The target is the T6SS immunity protein Tdi1 domain-containing protein from Mesorhizobium.

Target sequence: MLQIAMPCEEIDCSGLFDAWVWRIPATHSPLMIGHFGDTVFGAPDGSHWLLSILDGDYQLIARSPADFNLLNKNPQNMDDWFCWNWAAMAFENGIVPKEGQCLGWKIAPALGGRIGIEEIMIYPRRAYLSIQGQLLRQVNQA

Starting minibinder: MKKSRADRRYERRRAERLKQFSPAQMRRLAASDIEIIERTRAGLSPEELESFNPPPPKKFGGIEV

Predicted complex (target, then binder):
Amino acid sequence: MLQIAMPCEEIDCSGLFDAWVWRIPATHSPLMIGHFGDTVFGAPDGSHWLLSILDGDYQLIARSPADFNLLNKNPQNMDDWFCWNWAAMAFENGIVPKEGQCLGWKIAPALGGRIGIEEIMIYPRRAYLSIQGQLLRQVNQA
Amino acid sequence: MKKSRADRRYERRRAERLKQFSPAQMRRLAASDIEIIERTRAGLSPEELESFNPPPPKKFGGIEV
């Protein structure tokens, strides 16, 4: 089944973002996660925020759940948020993560890694998010 | 072959970061990444390790030696 992103309530998110506490406000909760680990969080005021695993950025993408539900009908937004075009290409090439796994880039994008089908591999989801969170914390501090 | 809006944003951010860091800083970040990867592998269950085979970081700039 080829979903662009998965509801976080359908996966075990406990501890999944421990390496990202330097970026994500403690009151925000994960709502949807893409195949590369990019994750939409919800704030108490209903706003929706995107954690980019590639960039280490945390940015407002919708001011309410209703706005998010309108925006997520646009395939361009879904690709912007979750890198869907590359995930779909990975699936077409037989690179398909199983439960508890995600897609990721062989060379960290923060270290100048390029995007491309040859650069995609499968990681344990928890490991990839931890690796990227630790690296991007240092990139943000340097 | 077509570059998406997301691909163009990625390439811009990549170029910004390559200008932000000196080669020495980039080497230190790469070394830290290797250490993070190795430490993370040490904490994985046997089931997780079966799926976890990342290559070591290549030289920055994309050129193989």
């Amino acid at each position: 089944m080829l979903q662009i992103a998965m509801p976080c309530e359908e996966i075990d998110c406990s501890g999944l973002f421990d390496a990202w506490v330097w970026r994500i406000p403690a009151t925000h909760s994960p709502l949807m996660i893409g195949h590369f680990g990019d994750t939409v969080f919800g704030a108490p005021d209903g706003s929706h925020w995107l954690l980019s695993i590639l960039d280490g950025d945390y940015q407002l993408i919708a001011r309410s759940p209703a706005d998010f539900n309108l925006l997520n009908k646009n395939p361009q937004n879904m690709d912007d948020w979750f890198c869907w075009n590359w995930a779909a290409m990975a699936f077409e090439n037989g690179i398909v993560p199983k439960e508890g796994q995600c897609l990721g880039w062989k060379i960290a994008p923060a270290l100048g890694g390029r995007i491309g089908i040859e650069e995609i591999m499968i990681y344990p989801r928890r490991a990839y998010l931890s690796i990227q969170g630790q690296l991007l914390r240092q990139v943000n501090q340097a | 072959m077509k570059k998406s809006r997301a691909d163009r944003r990625y390439e811009r951010r990549r170029a910004e970061r390559l200008k932000q860091f000196s080669p020495a800083q980039m080497r230190r970040l790469a070394a830290s990444d290797i250490e993070i990867i190795e430490r993370t592998r040490a904490g994985l269950s046997p089931e997780e390790l079966e799926s976890f085979n990342p290559p070591p970081p290549k030289k920055f700039g994309g050129i193989e030696v």

Nothing here rests on measurement; every structure and every effect on binding is predicted.

The first candidate, R5->Y/N53->Q, is expected to weaken binding. In the binder's first helix, R5 forms a salt bridge with target D80, hydrogen-bonds to N77 and rests against Q76. Tyrosine has no positive charge and only grazes this patch. Binder loop position 53 hardly reaches target M121 with either side chain, so the missing arginine is the likelier cause.

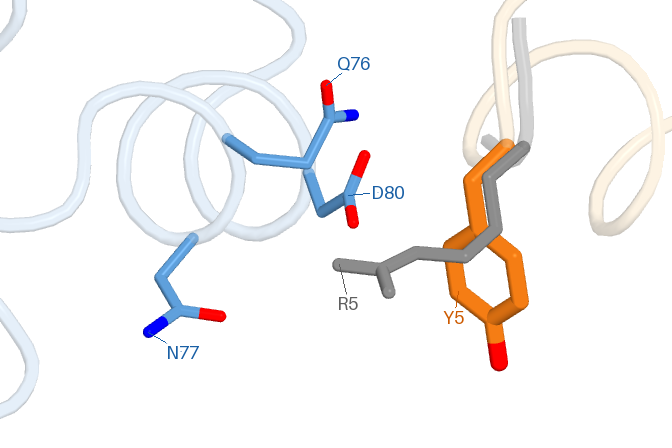
R5->Y beside target Q76, N77 and D80, with the old side chain gray, the new one orange and the target's residues blue. Dashes in these pictures mark polar contacts in a single prediction; the text counts only contacts that most of the models share.

The binder is changed by R14->T/N53->V. What follows for predicted binding is severe impairment. Binder R14, also in the first helix, hydrogen-bonds to the backbone of target G112, despite the like charge of target R114 nearby. Threonine may be too short to do this, but the candidate has no reliable placement on the target, and neither swap can be singled out.

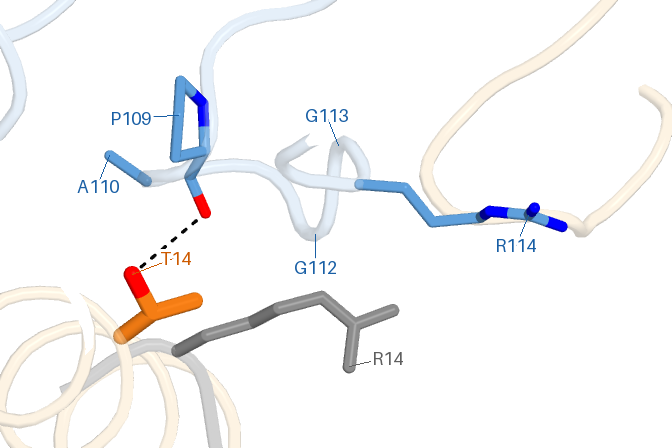
R14->T with target P109, A110, G112, G113 and R114.

With D33->L/S51->H, the modelled association seems to hold. In the binder's second helix, leucine lies against target L111 and L135 just as aspartate does. In the third, histidine gives up serine's hydrogen bond to target Q101. A better hydrophobic match may offset that loss, or neither may matter much. The starting design remains the incumbent.

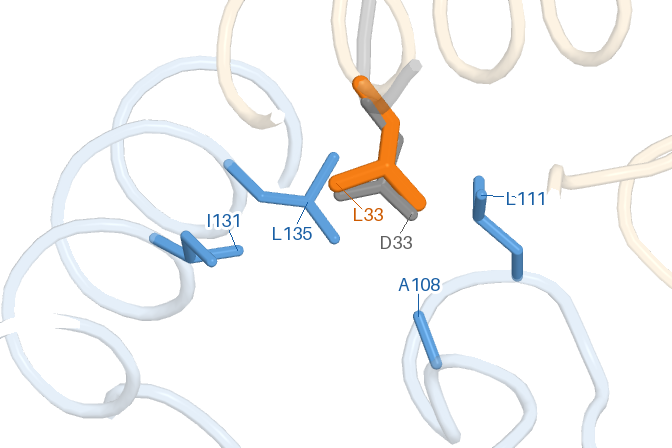
D33->L with target A108, L111, I131 and L135.

The E48->N/F52->M candidate is predicted to bind far less tightly than the incumbent. Binder E48, in the third helix, touches target P124, while F52 in the following loop sets its ring against target Y123, P124 and I131. Flexible methionine may cover that surface poorly, though no dependable complex emerges to show which swap is responsible.

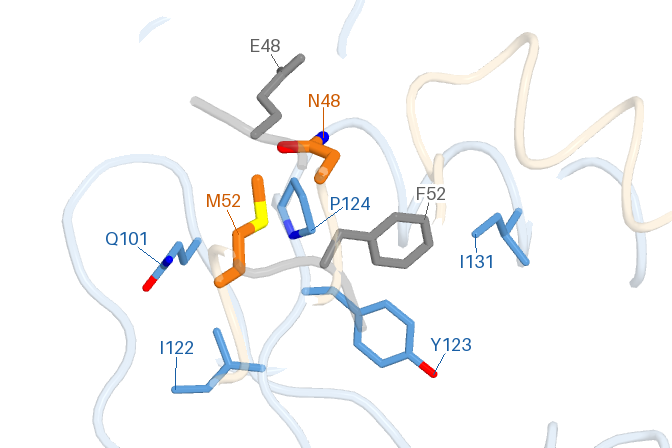
F52->M and E48->N, laid onto the earlier design's pose, with target Q101, I122, Y123, P124 and I131.

Engineered into the incumbent, D33->Y/I36->H tightens predicted binding. Binder Y33 keeps the contacts with target L111 and L135 and extends to I131. One helical turn along, H36 trades isoleucine's hydrophobic packing for hydrogen bonds to target Q134 and Q138. The pair plausibly suits a target helix that presents both greasy and polar side chains, and both swaps are carried forward.

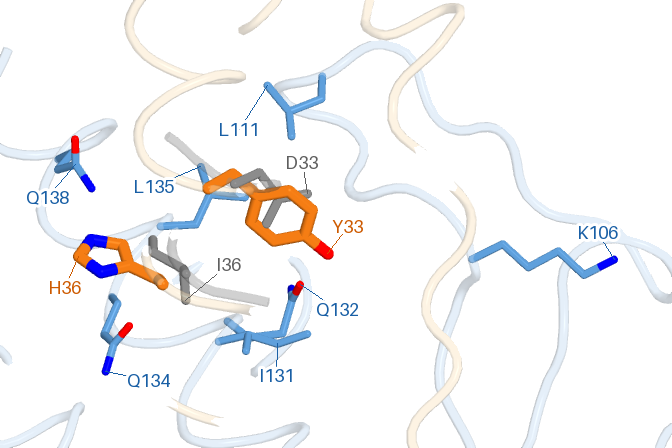
D33->Y and I36->H with target K106, L111, I131, Q132, Q134, L135 and Q138.

Against the target, A6->R/Y10->H makes for a better binder in the prediction. In the first helix, A6 scarcely reaches the target, whereas arginine forms a salt bridge with target D38, hydrogen-bonds to the D80 backbone and lies against C83. Binder H10 retains tyrosine's packing on target L54, P109 and I115, but hydrogen-bonds to D55 in place of the G113 backbone. Both swaps appear to complement acidic groups, and this candidate becomes the incumbent.

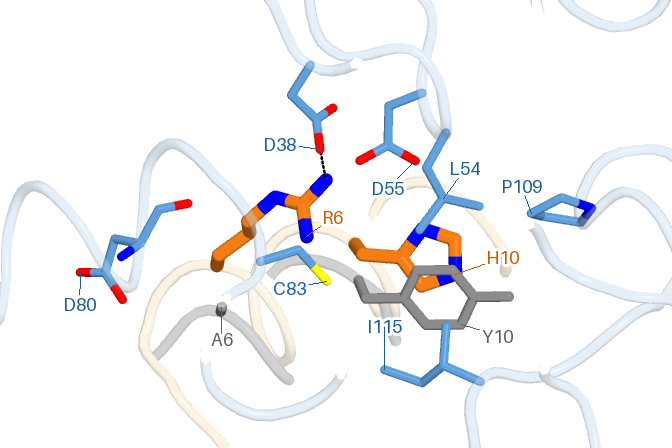
Y10->H and A6->R with target D38, L54, D55, D80, C83, P109 and I115.

E48->D/P54->A is expected to weaken binding sharply. Binder D48 still touches target P124, and loop residue A54 meets target M121 where proline only brushes Y123. These contacts do little to explain the drop. Elsewhere, binder H36 loses the hydrogen bond it makes to target S130 in the incumbent, so a shorter acid or a looser loop may unsettle the wider fit.

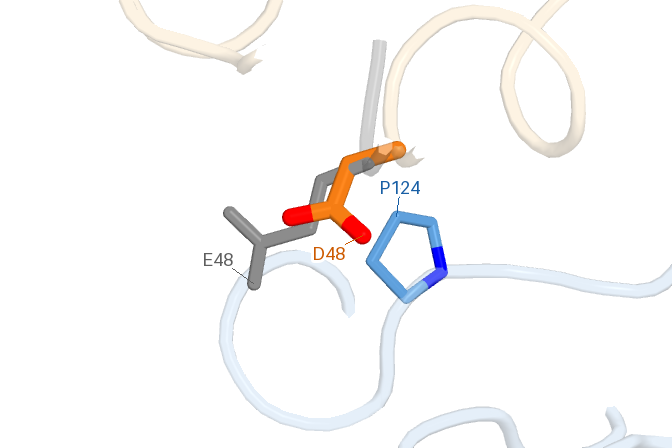
E48->D with target P124.

The binder is changed by L29->I. What follows for predicted binding is enhancement. In the second helix, leucine lies against target Q138 and V139; isoleucine leaves V139, but its backbone hydrogen-bonds to Q138. Binder S32 and R14 gain backbone-mediated bonds to target Q134 and P109, respectively, while binder D7 loses contacts. The branched side chain may seat the helix differently, and the swap is kept.

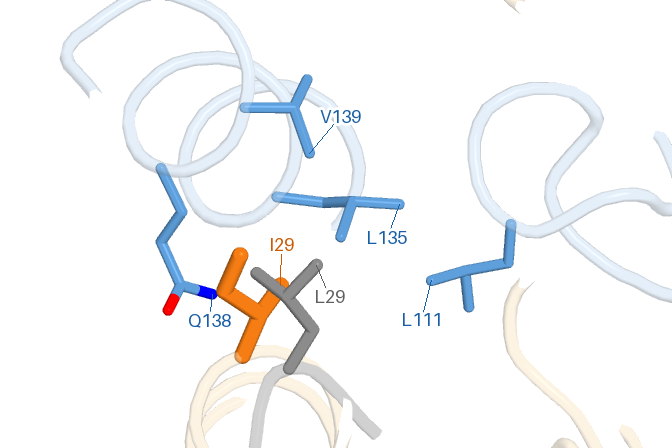
L29->I with target L111, L135, Q138 and V139.

With H10->E/Y33->A, the modelled association seems to deteriorate badly. Binder E10 puts a negative charge beside target D55, where histidine forms a hydrogen bond. Binder A33 is too small to maintain tyrosine's packing on target L111, I131 and L135. Repulsion and lost hydrophobic cover could both contribute.

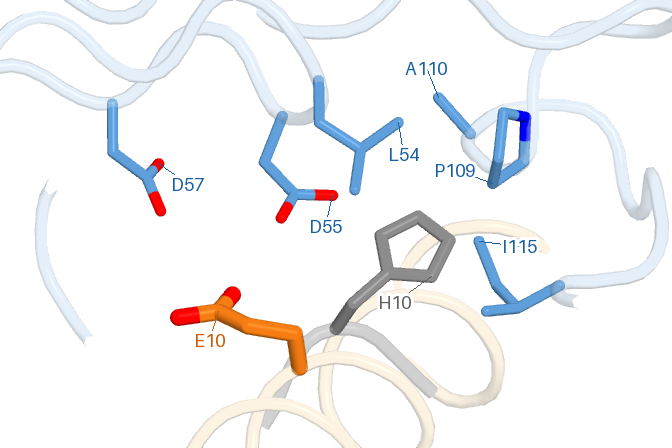
H10->E with target L54, D55, D57, P109, A110 and I115.

The H10->Y/H36->I candidate is computed to bind much less tightly than the incumbent. Both positions revert to their starting residues. Binder Y10 bonds to the target G113 backbone again and abandons D55. Binder I36 still touches target I131 and Q134 but cannot reproduce histidine's hydrogen bonding to the side chain and backbone of S130. This suggests that at least one histidine matters, without saying which.

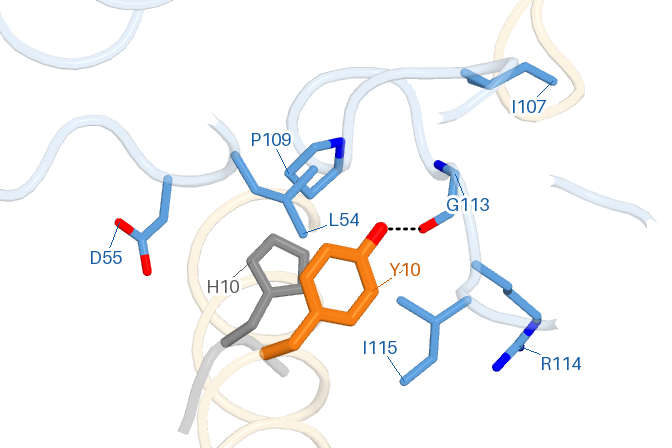
H10->Y with target L54, D55, I107, P109, G113, R114 and I115.

Engineered into the incumbent, R6->H/H36->Y loosens predicted binding. Binder H6 rests on target D79, D80 and C83, but lacks arginine's salt bridge to D38 and its bond to the D80 backbone. Binder Y36 keeps a hydrogen bond to target S130, though not the one to its backbone. The rings seem to preserve packing at the expense of polar pairing.

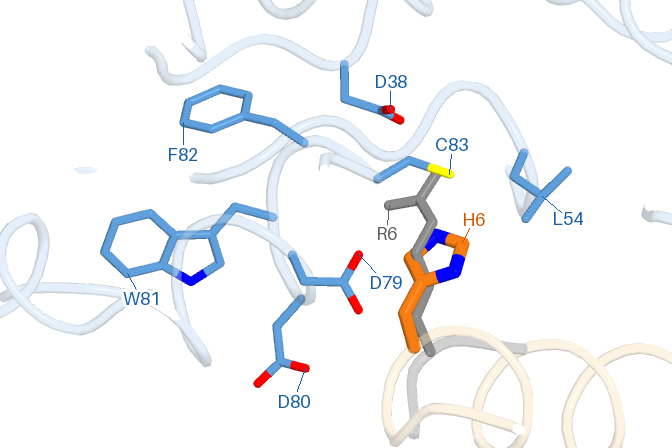
R6->H with target D38, L54, D79, D80, W81, F82 and C83.

Against the target, E48->R makes for a far worse binder in the prediction. In the present incumbent, binder E48 forms a salt bridge with target R126. Arginine still touches target P124 but breaks that pairing, and binder T40 loses its hold on target S130 and I131. Charge probably matters, though the earlier aspartate candidate hints that length may matter too.

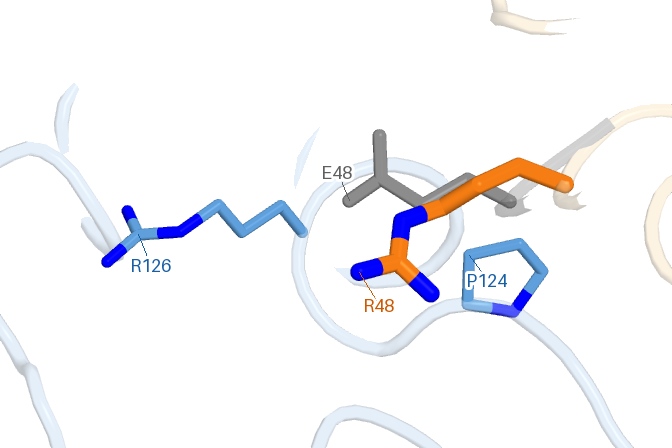
E48->R with target P124 and R126.

P54->E is expected to weaken binding greatly. Binder P54 now lies against target Y123, whereas glutamate meets M121, as alanine does in the earlier candidate. The backbone hydrogen bonds that accompany I29 also disappear. Proline restricts backbone rotation, so its likely role is to hold this loop in a shape that supports the rest of the interface.

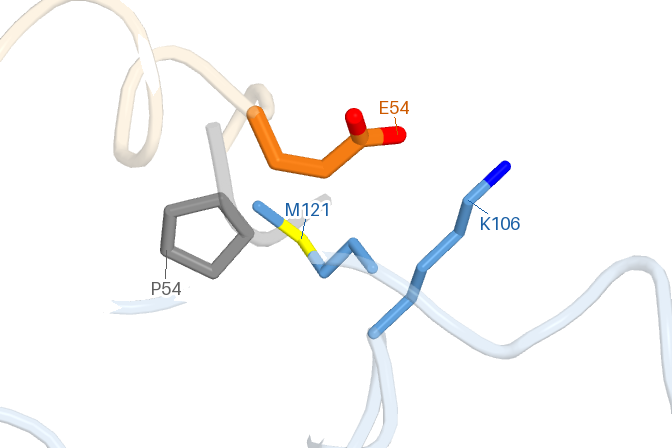
P54->E, with the old binder laid onto the new pose, beside target K106 and M121.

The binder is changed by R6->V/R14->W. What follows for predicted binding is impairment. Binder W14 hydrogen-bonds to target D55 and spreads over P109, A110, L136 and V139, but surrenders arginine's bonds to the P109 and G113 backbones. Binder V6 cannot pair with target D38, and neighboring R5 loses its salt bridge to target D80. The added packing apparently fails to repay these losses.

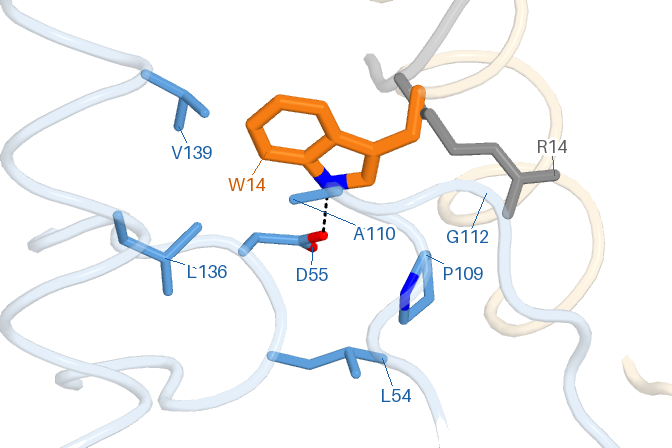
R14->W with target L54, D55, P109, A110, G112, L136 and V139.

With S45->Q, the modelled association seems to deteriorate markedly. Binder S45, in the loop between the second and third helices, only skims target R126, and glutamine makes no stable contact. The binder shifts on the target, and its D7, R14 and I29 lose hydrogen bonds. Local contacts do not explain this; serine may help set the turn between the helices.

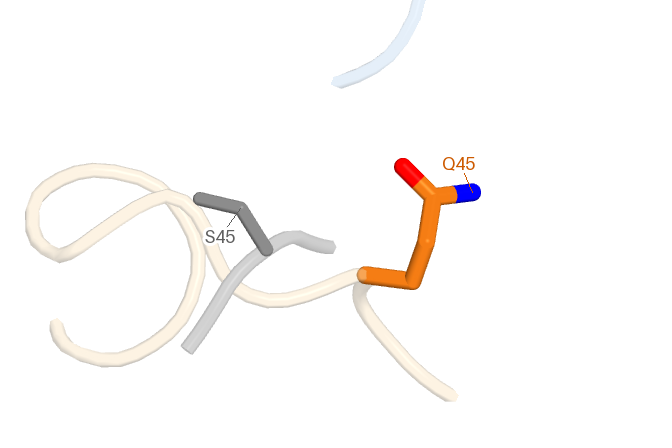
S45->Q, with the old binder laid onto the new pose and no target residue close enough to be drawn.

The M1->F candidate is predicted to bind about as tightly as the incumbent. At the binder's N-terminus, either side chain lies against target N85, W86 and M89. This patch seems to accept a flexible hydrophobic chain or a ring equally, and M1 stays.

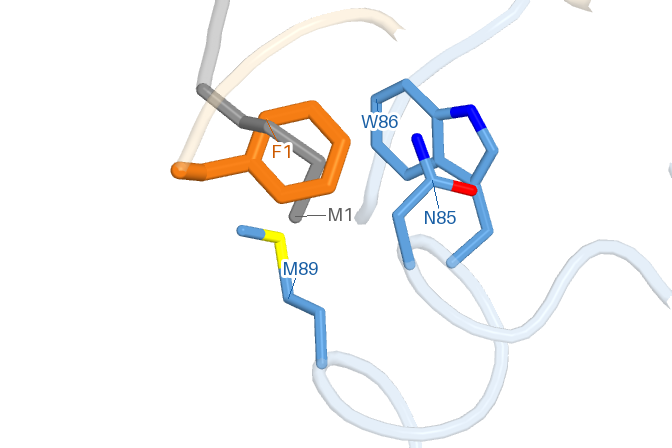
M1->F with target N85, W86 and M89.

The best design overall carries A6->R/Y10->H/L29->I/D33->Y/I36->H. It is predicted to bind far better than the start, with a confidently modelled interface.

Final sequence: MKKSRRDRRHERRRAERLKQFSPAQMRRIAASYIEHIERTRAGLSPEELESFNPPPPKKFGGIEV

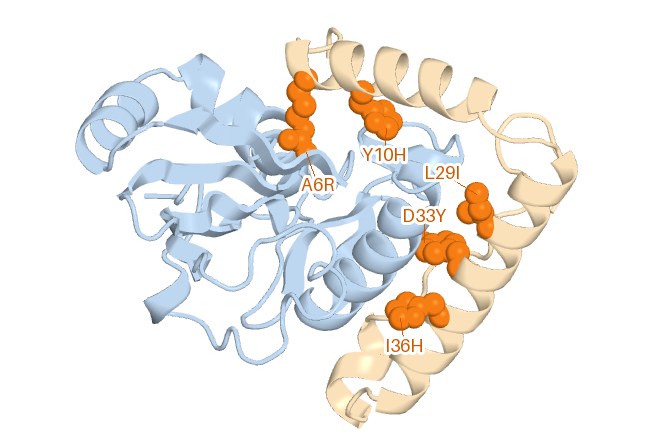
The whole final complex, with the target pale blue, the binder pale orange and the side chains that differ from the start as orange spheres.

Along the binder's first helix, the predictions favor positive charges and hydrogen-bond donors: R5 and R6 for target D80 and D38, H10 for target D55, and R14 for the target backbone at P109 and G113. Binder R13 and R17, never varied, add bonds to target D57, D55 and N140. Along the second helix, they favor isoleucine at 29 beside target Q138, a large ring at 33 over target L111, I131 and L135, and histidine at 36 near target S130 and Q134. Further on, they favor glutamate at 48 opposite target R126, phenylalanine at 52 against target Y123, P124 and I131, and retaining binder S45 and P54, probably for their shape.

The changes to avoid are an acid facing target D55, a base facing target R126, a small residue at binder position 33, and bulk bought at the cost of polar bonds. Most of these preferences come from paired swaps; only those at binder positions 29, 45, 48 and 54 are supported by swaps made alone.